Design review of a nanobody against human Cadherin-6

The surface this nanobody covers on the cadherin domain of human Cadherin-6 is a set of strands with loops at their edges. The strands present a tryptophan, a tyrosine and an isoleucine alongside a glutamine and a lysine, and the loops add leucines and charged side chains.

Target sequence: SKLAYILQIREDAQINTTIGSVTAQDPDAARNPVKYSVDRHTDMDRIFNIDSGNGSIFTSKLLDRETLLWHNITVIATEINNPKQSSRVPLYIKVLDVNDNAP

Starting nanobody: QVQLVESGGGLVQAGGSLRLSCAASGFTFPIDAVWWYRQAPGKEREWVAAILAEPGITWYADSVKGRFTISRDNAKNTVYLQMNSLKPEDTAVYYCNVLVQDSSGRSYEYWGQGTQVTVSA

The two are predicted to dock like this:
Amino acid sequence: SKLAYILQIREDAQINTTIGSVTAQDPDAARNPVKYSVDRHTDMDRIFNIDSGNGSIFTSKLLDRETLLWHNITVIATEINNPKQSSRVPLYIKVLDVNDNAP
Amino acid sequence: QVQLVESGGGLVQAGGSLRLSCAASGFTFPIDAVWWYRQAPGKEREWVAAILAEPGITWYADSVKGRFTISRDNAKNTVYLQMNSLKPEDTAVYYCNVLVQDSSGRSYEYWGQGTQVTVSA
Repeated sequence: SKLAYILQIREDAQINTTIGSVTAQDPDAARNPVKYSVDRHTDMDRIFNIDSGNGSIFTSKLLDRETLLWHNITVIATEINNPKQSSRVPLYIKVLDVNDNAP
Repeated sequence: QVQLVESGGGLVQAGGSLRLSCAASGFTFPIDAVWWYRQAPGKEREWVAAILAEPGITWYADSVKGRFTISRDNAKNTVYLQMNSLKPEDTAVYYCNVLVQDSSGRSYEYWGQGTQVTVSA
């Protein structure tokens, strides 16, 4: 596992574009399945989403760099069999300008 | 006025090392993140490394892991890219990219003008 995830996505990405994934490490001796979610308070416009089963991060809305080019959202991984056990991982997403890819 | 000054590029033999610097000045808000990108002639720009201001989290592209180290000197407002075990494929113009976020949450990015790194066989 990592303390944080840093991802990039082009501004022209369509809805449902995968940008990366998060993997929560099971702290138990026995492997416990987790479910993933986004802390909606950190993404109030619901621009990003996560697959609850596999941790894949994808877009839910079209991106607009002029509104926000750098997103700081939190992913929550919760043990399915022990919902009091959860972890929070920051996810930093840079929205790339398609016209500034090459200086 | 905001300025980013990259330095440390040059010509080096394969297997050698260079240390790039990105000195930032004129910012009215704290720098949130610094990215290094590189671009070889005729190729798309690619990301190399990134560092967050707090808590100093670093990330690297697979092609440079174990060879490059990004670091930050907060007192000097400067970010470094230590490049070891250089290969001819590392030849490129290297750019620093600085992200800041103002008090309203709006983010801005700034680019340096680039520093050339040439690695001879």

Nothing here is measured; all structures and binding effects are computational predictions. Numbering runs sequentially along each chain, with no antibody scheme. Changed positions always belong to the binder, and the residues they touch belong to the target.

The first design changes CDR3: N to R at position 97, Q to M at position 101 and G to Q at position 105. N97 hydrogen bonds to the target's K94, while Q101 grazes L68 and W70, and G105 grazes L68. Predicted affinity worsens sharply, and the starting design remains the running best. The variant has no reliable pose. An arginine facing K94 could repel it, but the three changes cannot be separated.

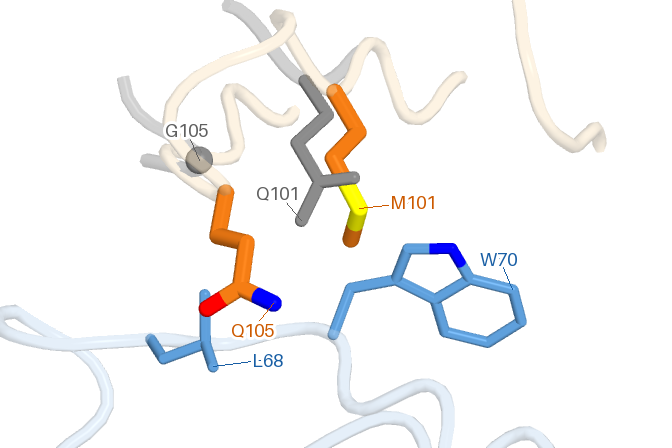
G to Q at position 105 and Q to M at position 101 are overlaid on the earlier pose near L68 and W70, with old side chains gray, new ones orange and target residues blue. In every panel, a dashed line is a polar contact in that particular model; the text follows the consensus of the predictions, so the two can differ.

Next come S to L at position 107 and E to W at position 109, also in CDR3. S107 rests on the target's L69 and hydrogen bonds to the backbone of L69 and W70. E109 forms salt bridges with R65 and K94, touches L69 and lies near the like-charged D100. In silico, affinity falls far below the running best. No dependable pose emerges, plausibly because two larger, hydrophobic side chains cannot replace those polar bonds.

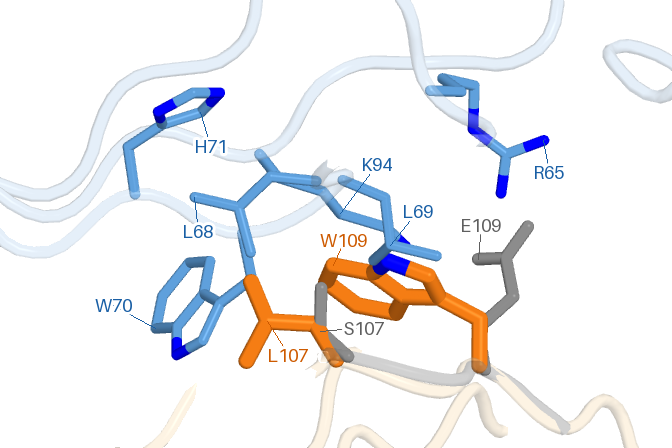
E to W at position 109 and S to L at position 107 are overlaid on the earlier pose near R65, L69, W70 and K94.

The third design combines W to F at position 59 in CDR2 with S to T at position 107 and Y to R at position 108. W59 lies against the target's K2, A4, Y5 and I6, S107 holds its backbone bonds, and Y108 only brushes L69. The combination boosts predicted affinity and becomes the running best. F59 keeps A4, Y5 and I6, T107 trades the hydrogen bonds for packing on L69 and W70, and R108 makes no lasting contact. The binder's L99 gains L69, while its A33 loosens from W70 and its R45 loses some contact with D100 and N101. Better nonpolar fit may be responsible, though no single change can take the credit.

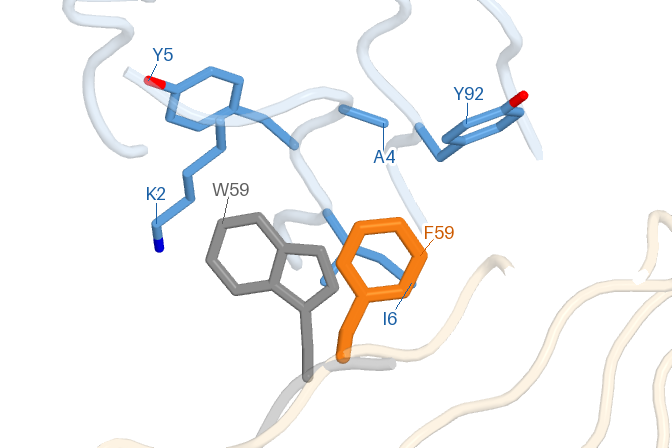
W to F at position 59 is shown with K2, A4, Y5, I6 and Y92.

A to G at position 50 removes a CDR2 methyl group that just reaches the target's I6. The predicted outcome is a large loss of affinity, with no trustworthy pose. So faint a contact does not explain this; glycine may loosen the binder's own structure beneath the interface.

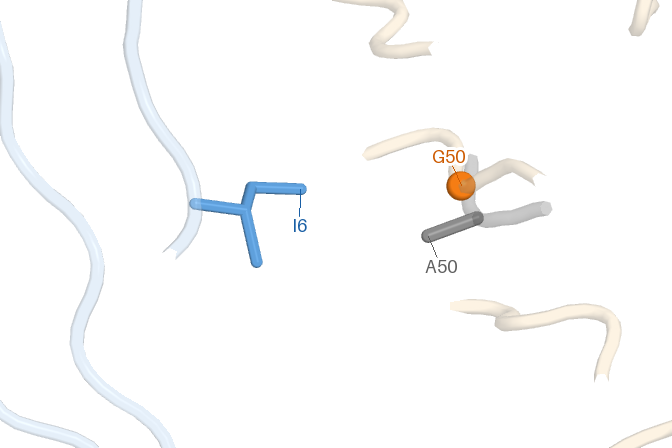
A to G at position 50 is shown beside I6.

The following design makes three CDR3 changes: L to R at position 99, R to G at position 106 and E to V at position 109. L99 packs against the target's L69, W70 and K94, R106 skims E66 and T67, and E109 pairs with R65 and K94. Computed affinity worsens greatly. The binder finds no settled position, perhaps because it gives up an acid and adds a positive charge beside K94.

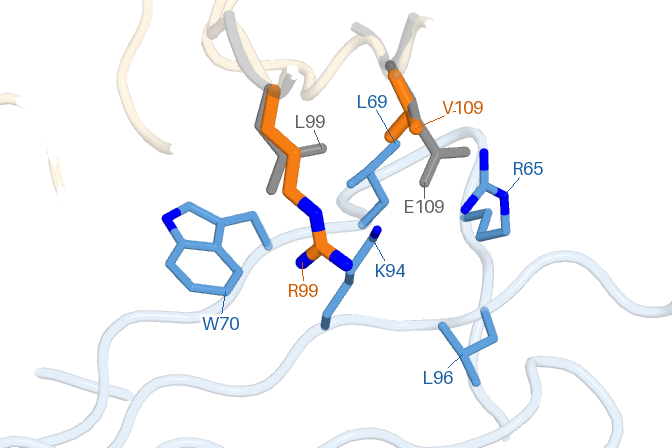
L to R at position 99 and E to V at position 109 are overlaid on the earlier pose near R65, L69, W70 and K94.

Another design pairs L to M at position 99 with E to Q at position 109, replacing the same leucine on L69, W70 and K94 and the same salt-bridging glutamate. Modelled affinity declines steeply relative to the running best, and the pose is unresolved. Glutamine has nearly the shape of glutamate without its charge, which suggests that the charge matters, although the more flexible methionine may share the blame.

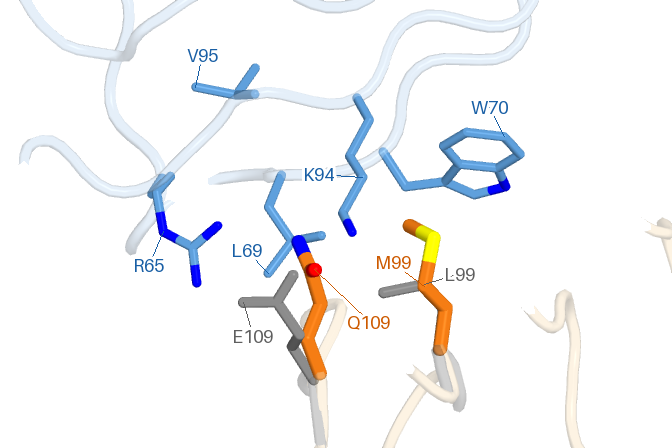
L to M at position 99 and E to Q at position 109 are overlaid on the earlier pose near R65, L69, W70 and K94.

The seventh design makes F to W at position 59, V to T at position 100 and T to S at position 107. F59 covers the target's A4, Y5 and I6, V100 in CDR3 has no stable contact, and T107 touches L69 and W70. These changes compromise predicted affinity. W59 now reaches only K2 and I6, S107 only L69, and T100 nothing consistently. New contacts elsewhere do not compensate: the binder's E44 pairs with R10, its R45 backbone bonds to N101, and its W47 meets P103. Since two changes restore starting residues, the result suggests that F59, T107 or both are useful.

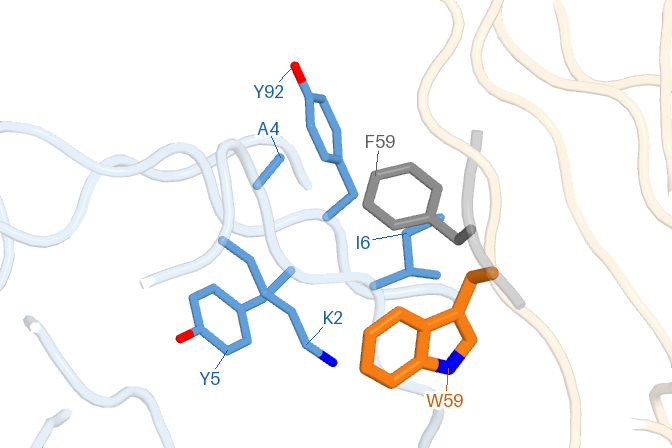
F to W at position 59 is shown with K2, A4, Y5, I6 and Y92.

W to T at position 35 comes with T to Y at position 107. W35, in CDR1, spans the target's I6, Q8, W70 and K94, and T107 sits on L69 and W70. The prediction is a severe loss of affinity, without a credible pose. Threonine probably leaves a gap where the broad ring was, and tyrosine may crowd the loop around L69.

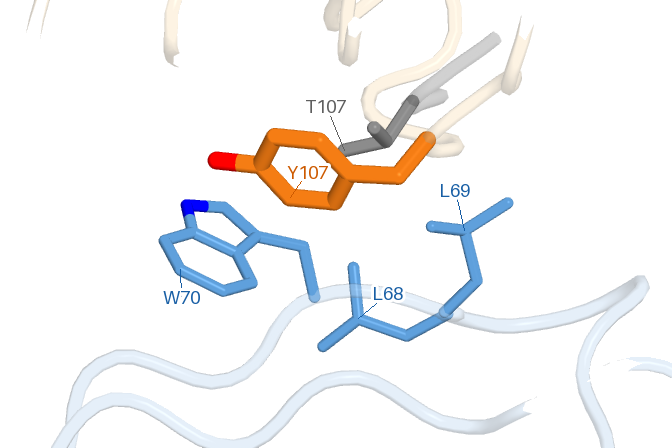
T to Y at position 107 is overlaid on the earlier pose near L68, L69 and W70.

N to Q at position 97 lengthens the amide that hydrogen bonds to the target's K94. Predicted affinity worsens. Q97 still makes that bond, but the binder's E109 loses its salt bridge to K94 and its L99 loses L69. The extra methylene seems to disturb the arrangement around the lysine, so keeping one bond is not enough.

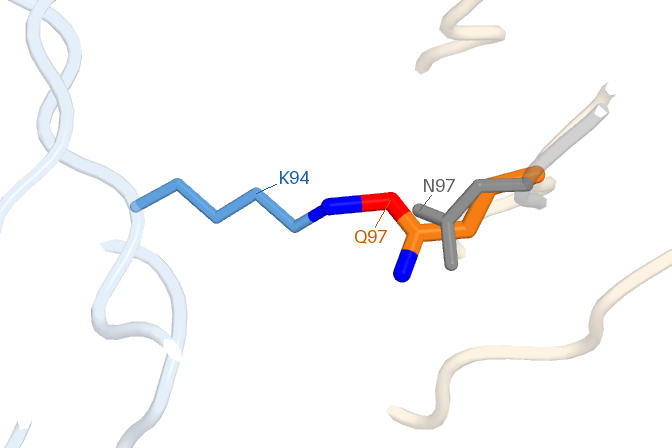
N to Q at position 97 is shown with K94.

The tenth design joins W to L at position 35 with E to A at position 109. The tryptophan covers the target's I6, Q8, W70 and K94, and the glutamate bridges to R65 and K94. In silico, affinity drops far beneath the running best. No convincing pose remains, possibly because K94 loses a packing partner and a counter-charge at once.

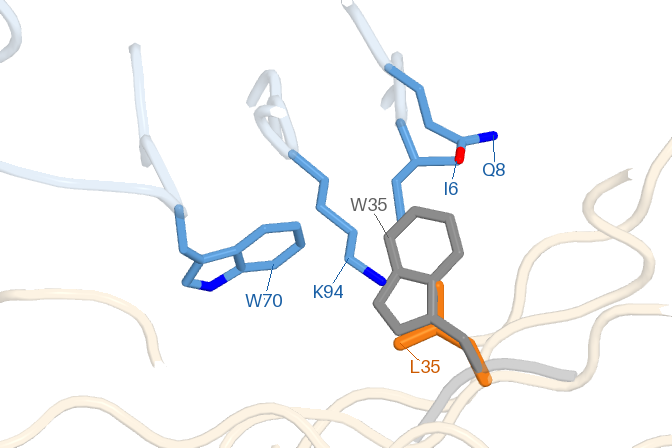
W to L at position 35 is overlaid on the earlier pose near I6, Q8, W70 and K94.

W to Y at position 35 is then tried with F to L at position 59. Both old rings touch the target's I6, with W35 extending to Q8, W70 and K94, and F59 to A4 and Y5. The pair heavily compromises predicted affinity and leaves the pose uncertain. Tyrosine may be too small a substitute for tryptophan, or leucine a poor match for the surface under F59.

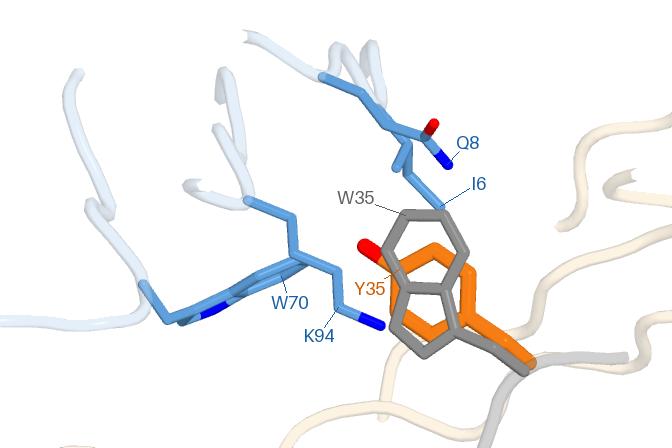
W to Y at position 35 is shown with I6, Q8, W70 and K94.

A to V at position 33 enlarges a CDR1 side chain that hardly reaches the target's W70. The predicted outcome is a gain of affinity, and this design becomes the running best. V33 packs against W70 with no other contact changing, so its added methyl groups probably fill spare room beside the ring.

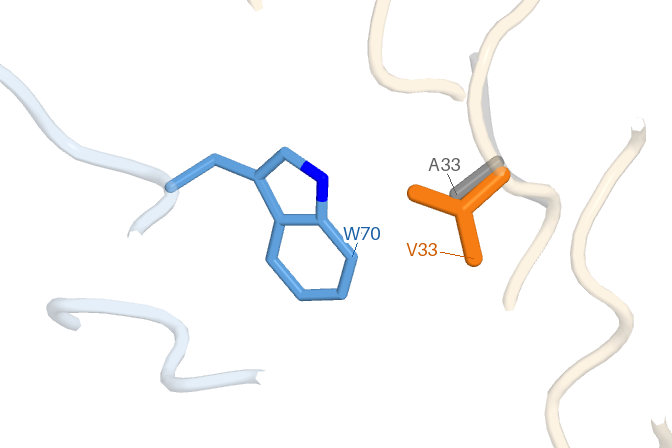
A to V at position 33 is shown with W70.

The next design makes D to L at position 32 in CDR1 and L to V at position 52 in CDR2. D32 has no persistent contact, while L52 lies on the target's W70 and Y92. Computed affinity improves, and both changes are carried forward. L32 now packs on W70, V52 keeps both aromatic partners, and the binder's F59 gains Y92. More hydrophobic cover on W70 is a likely reason, and the shorter valine may let F59 settle closer, but neither change is tested alone.

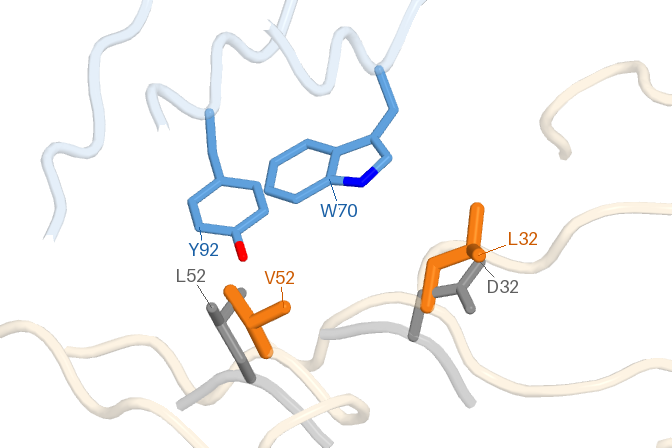
L to V at position 52 and D to L at position 32 are shown with W70 and Y92.

V to T at position 100, this time alone, replaces a residue with no regular target contact. Modelled affinity is on par with the running best, which stays unchanged. T100 also stays clear of the target. This makes positions 59 and 107 the likelier source of the seventh design's decline.

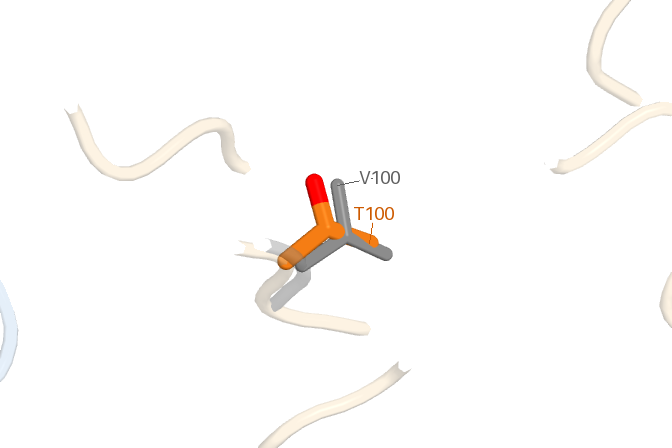
V to T at position 100 is shown with no target residue close enough to draw.

F to M at position 59 replaces the ring that now lies across the target's A4, Y5, I6 and Y92. The change severely compromises predicted affinity. M59 keeps A4, I6 and Y92 but loses Y5. The penalty is large for that difference, suggesting that a flat, rigid ring fits here better than a flexible chain.

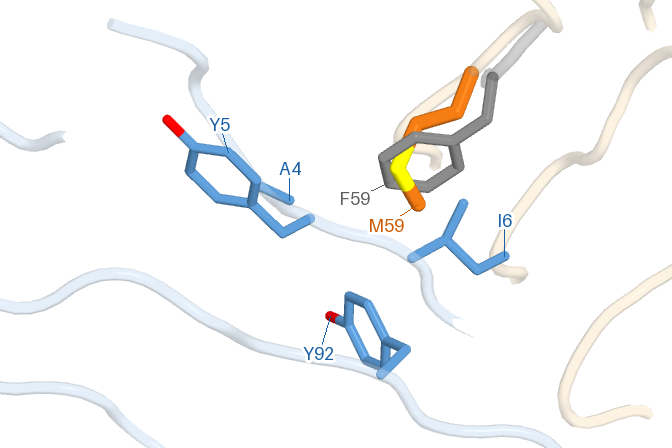
F to M at position 59 is shown with A4, Y5, I6 and Y92.

Another design combines A to L at position 50, G to S at position 105 and E to P at position 109. A50 and G105 lightly touch the target's I6 and L68 respectively, and E109 pairs with R65 and K94. A large loss of affinity is predicted, and no firm pose is found. Proline removes the charge and constrains the backbone, while leucine may overfill position 50; either could be enough.

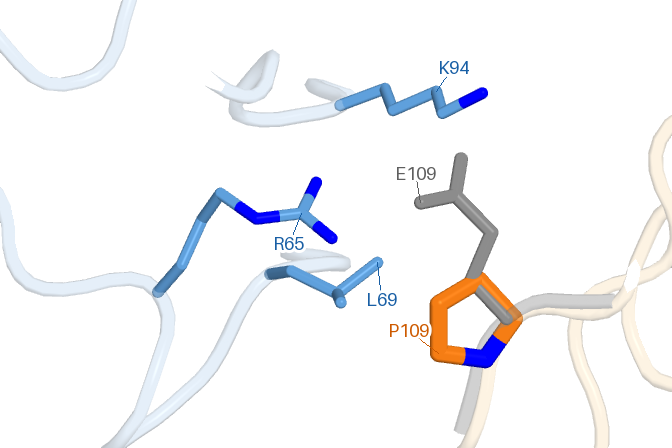
E to P at position 109 is overlaid on the earlier pose near R65, L69 and K94.

W to I at position 35 comes with T to Q at position 107 and E to Q at position 109. W35 covers the target's I6, Q8, W70 and K94, T107 rests on L69, and E109 makes its salt bridges. Predicted affinity worsens drastically. The binder cannot be placed with confidence, which fits the earlier designs that give up the tryptophan or the acid.

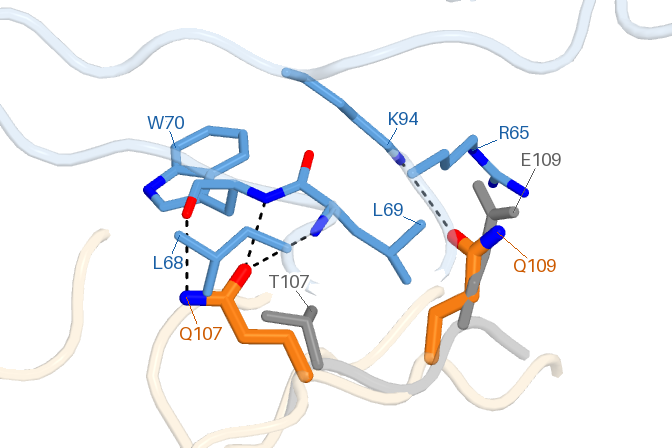
T to Q at position 107 and E to Q at position 109 are shown with R65, L68, L69, W70 and K94.

G to R at position 105 puts a long, charged side chain where glycine just brushes the target's L68. In silico, affinity is about level with the running best, and the change is not kept. R105 still only grazes L68, and the binder's T107 gains a hydrogen bond to the L69 backbone without evident benefit. The position probably faces enough solvent to tolerate the bulk.

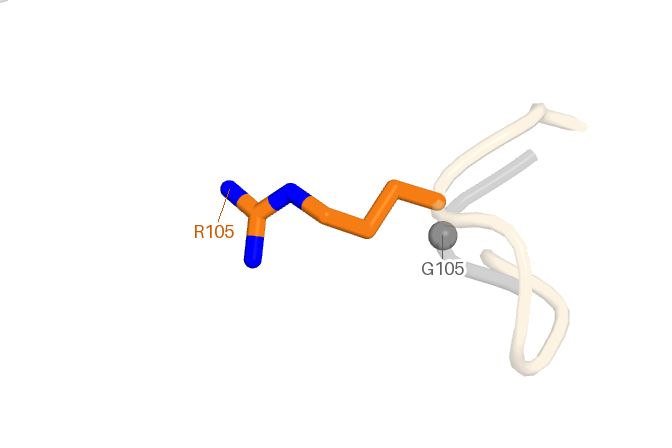
G to R at position 105 is shown with no target residue close enough to draw.

The best design overall is the thirteenth, which differs from the start in carrying L32, V33, V52, F59, T107 and R108. Its predicted binding is far better than the starting nanobody's, with moderate confidence in the modelled interface.

Final sequence: QVQLVESGGGLVQAGGSLRLSCAASGFTFPILVVWWYRQAPGKEREWVAAIVAEPGITFYADSVKGRFTISRDNAKNTVYLQMNSLKPEDTAVYYCNVLVQDSSGRTREYWGQGTQVTVSA

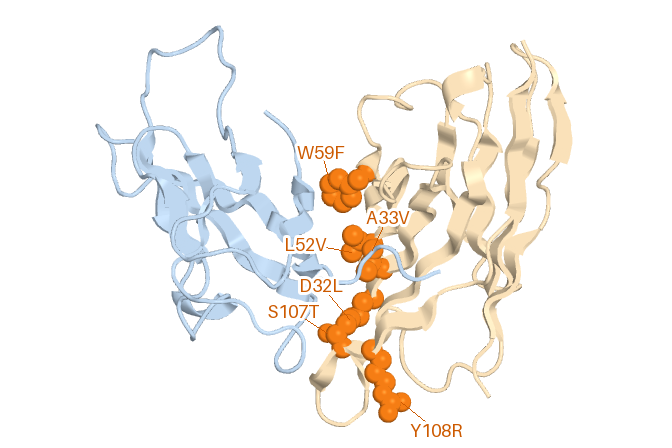
The final complex shows the target in pale blue and the binder in pale orange, with side chains that differ from the start as orange spheres.

The predictions favor hydrophobic cover on the target's W70, supplied by the binder's L32, V33, W35, V52 and L99. They favor phenylalanine at position 59 over the target's A4, Y5, I6 and Y92, and a compact residue such as threonine at position 107 against L69. Around the target's K94, they favor a short amide at position 97 and an acid at position 109, which also reaches R65. The binder's framework contributes too, though it is never varied: Y37 hydrogen bonds to Q8 and K94, W47 packs on I6 and Q8, and R45 bonds to the backbone of D100 and A102.

The predictions argue against glycine at position 50, methionine at position 59 and glutamine at position 97, each tested alone. Every design that replaces the binder's W35, L99 or E109 is predicted to bind far worse, although each carries other changes too, so these residues are best kept. Positions 100 and 105 tolerate the single changes tried, with no predicted gain.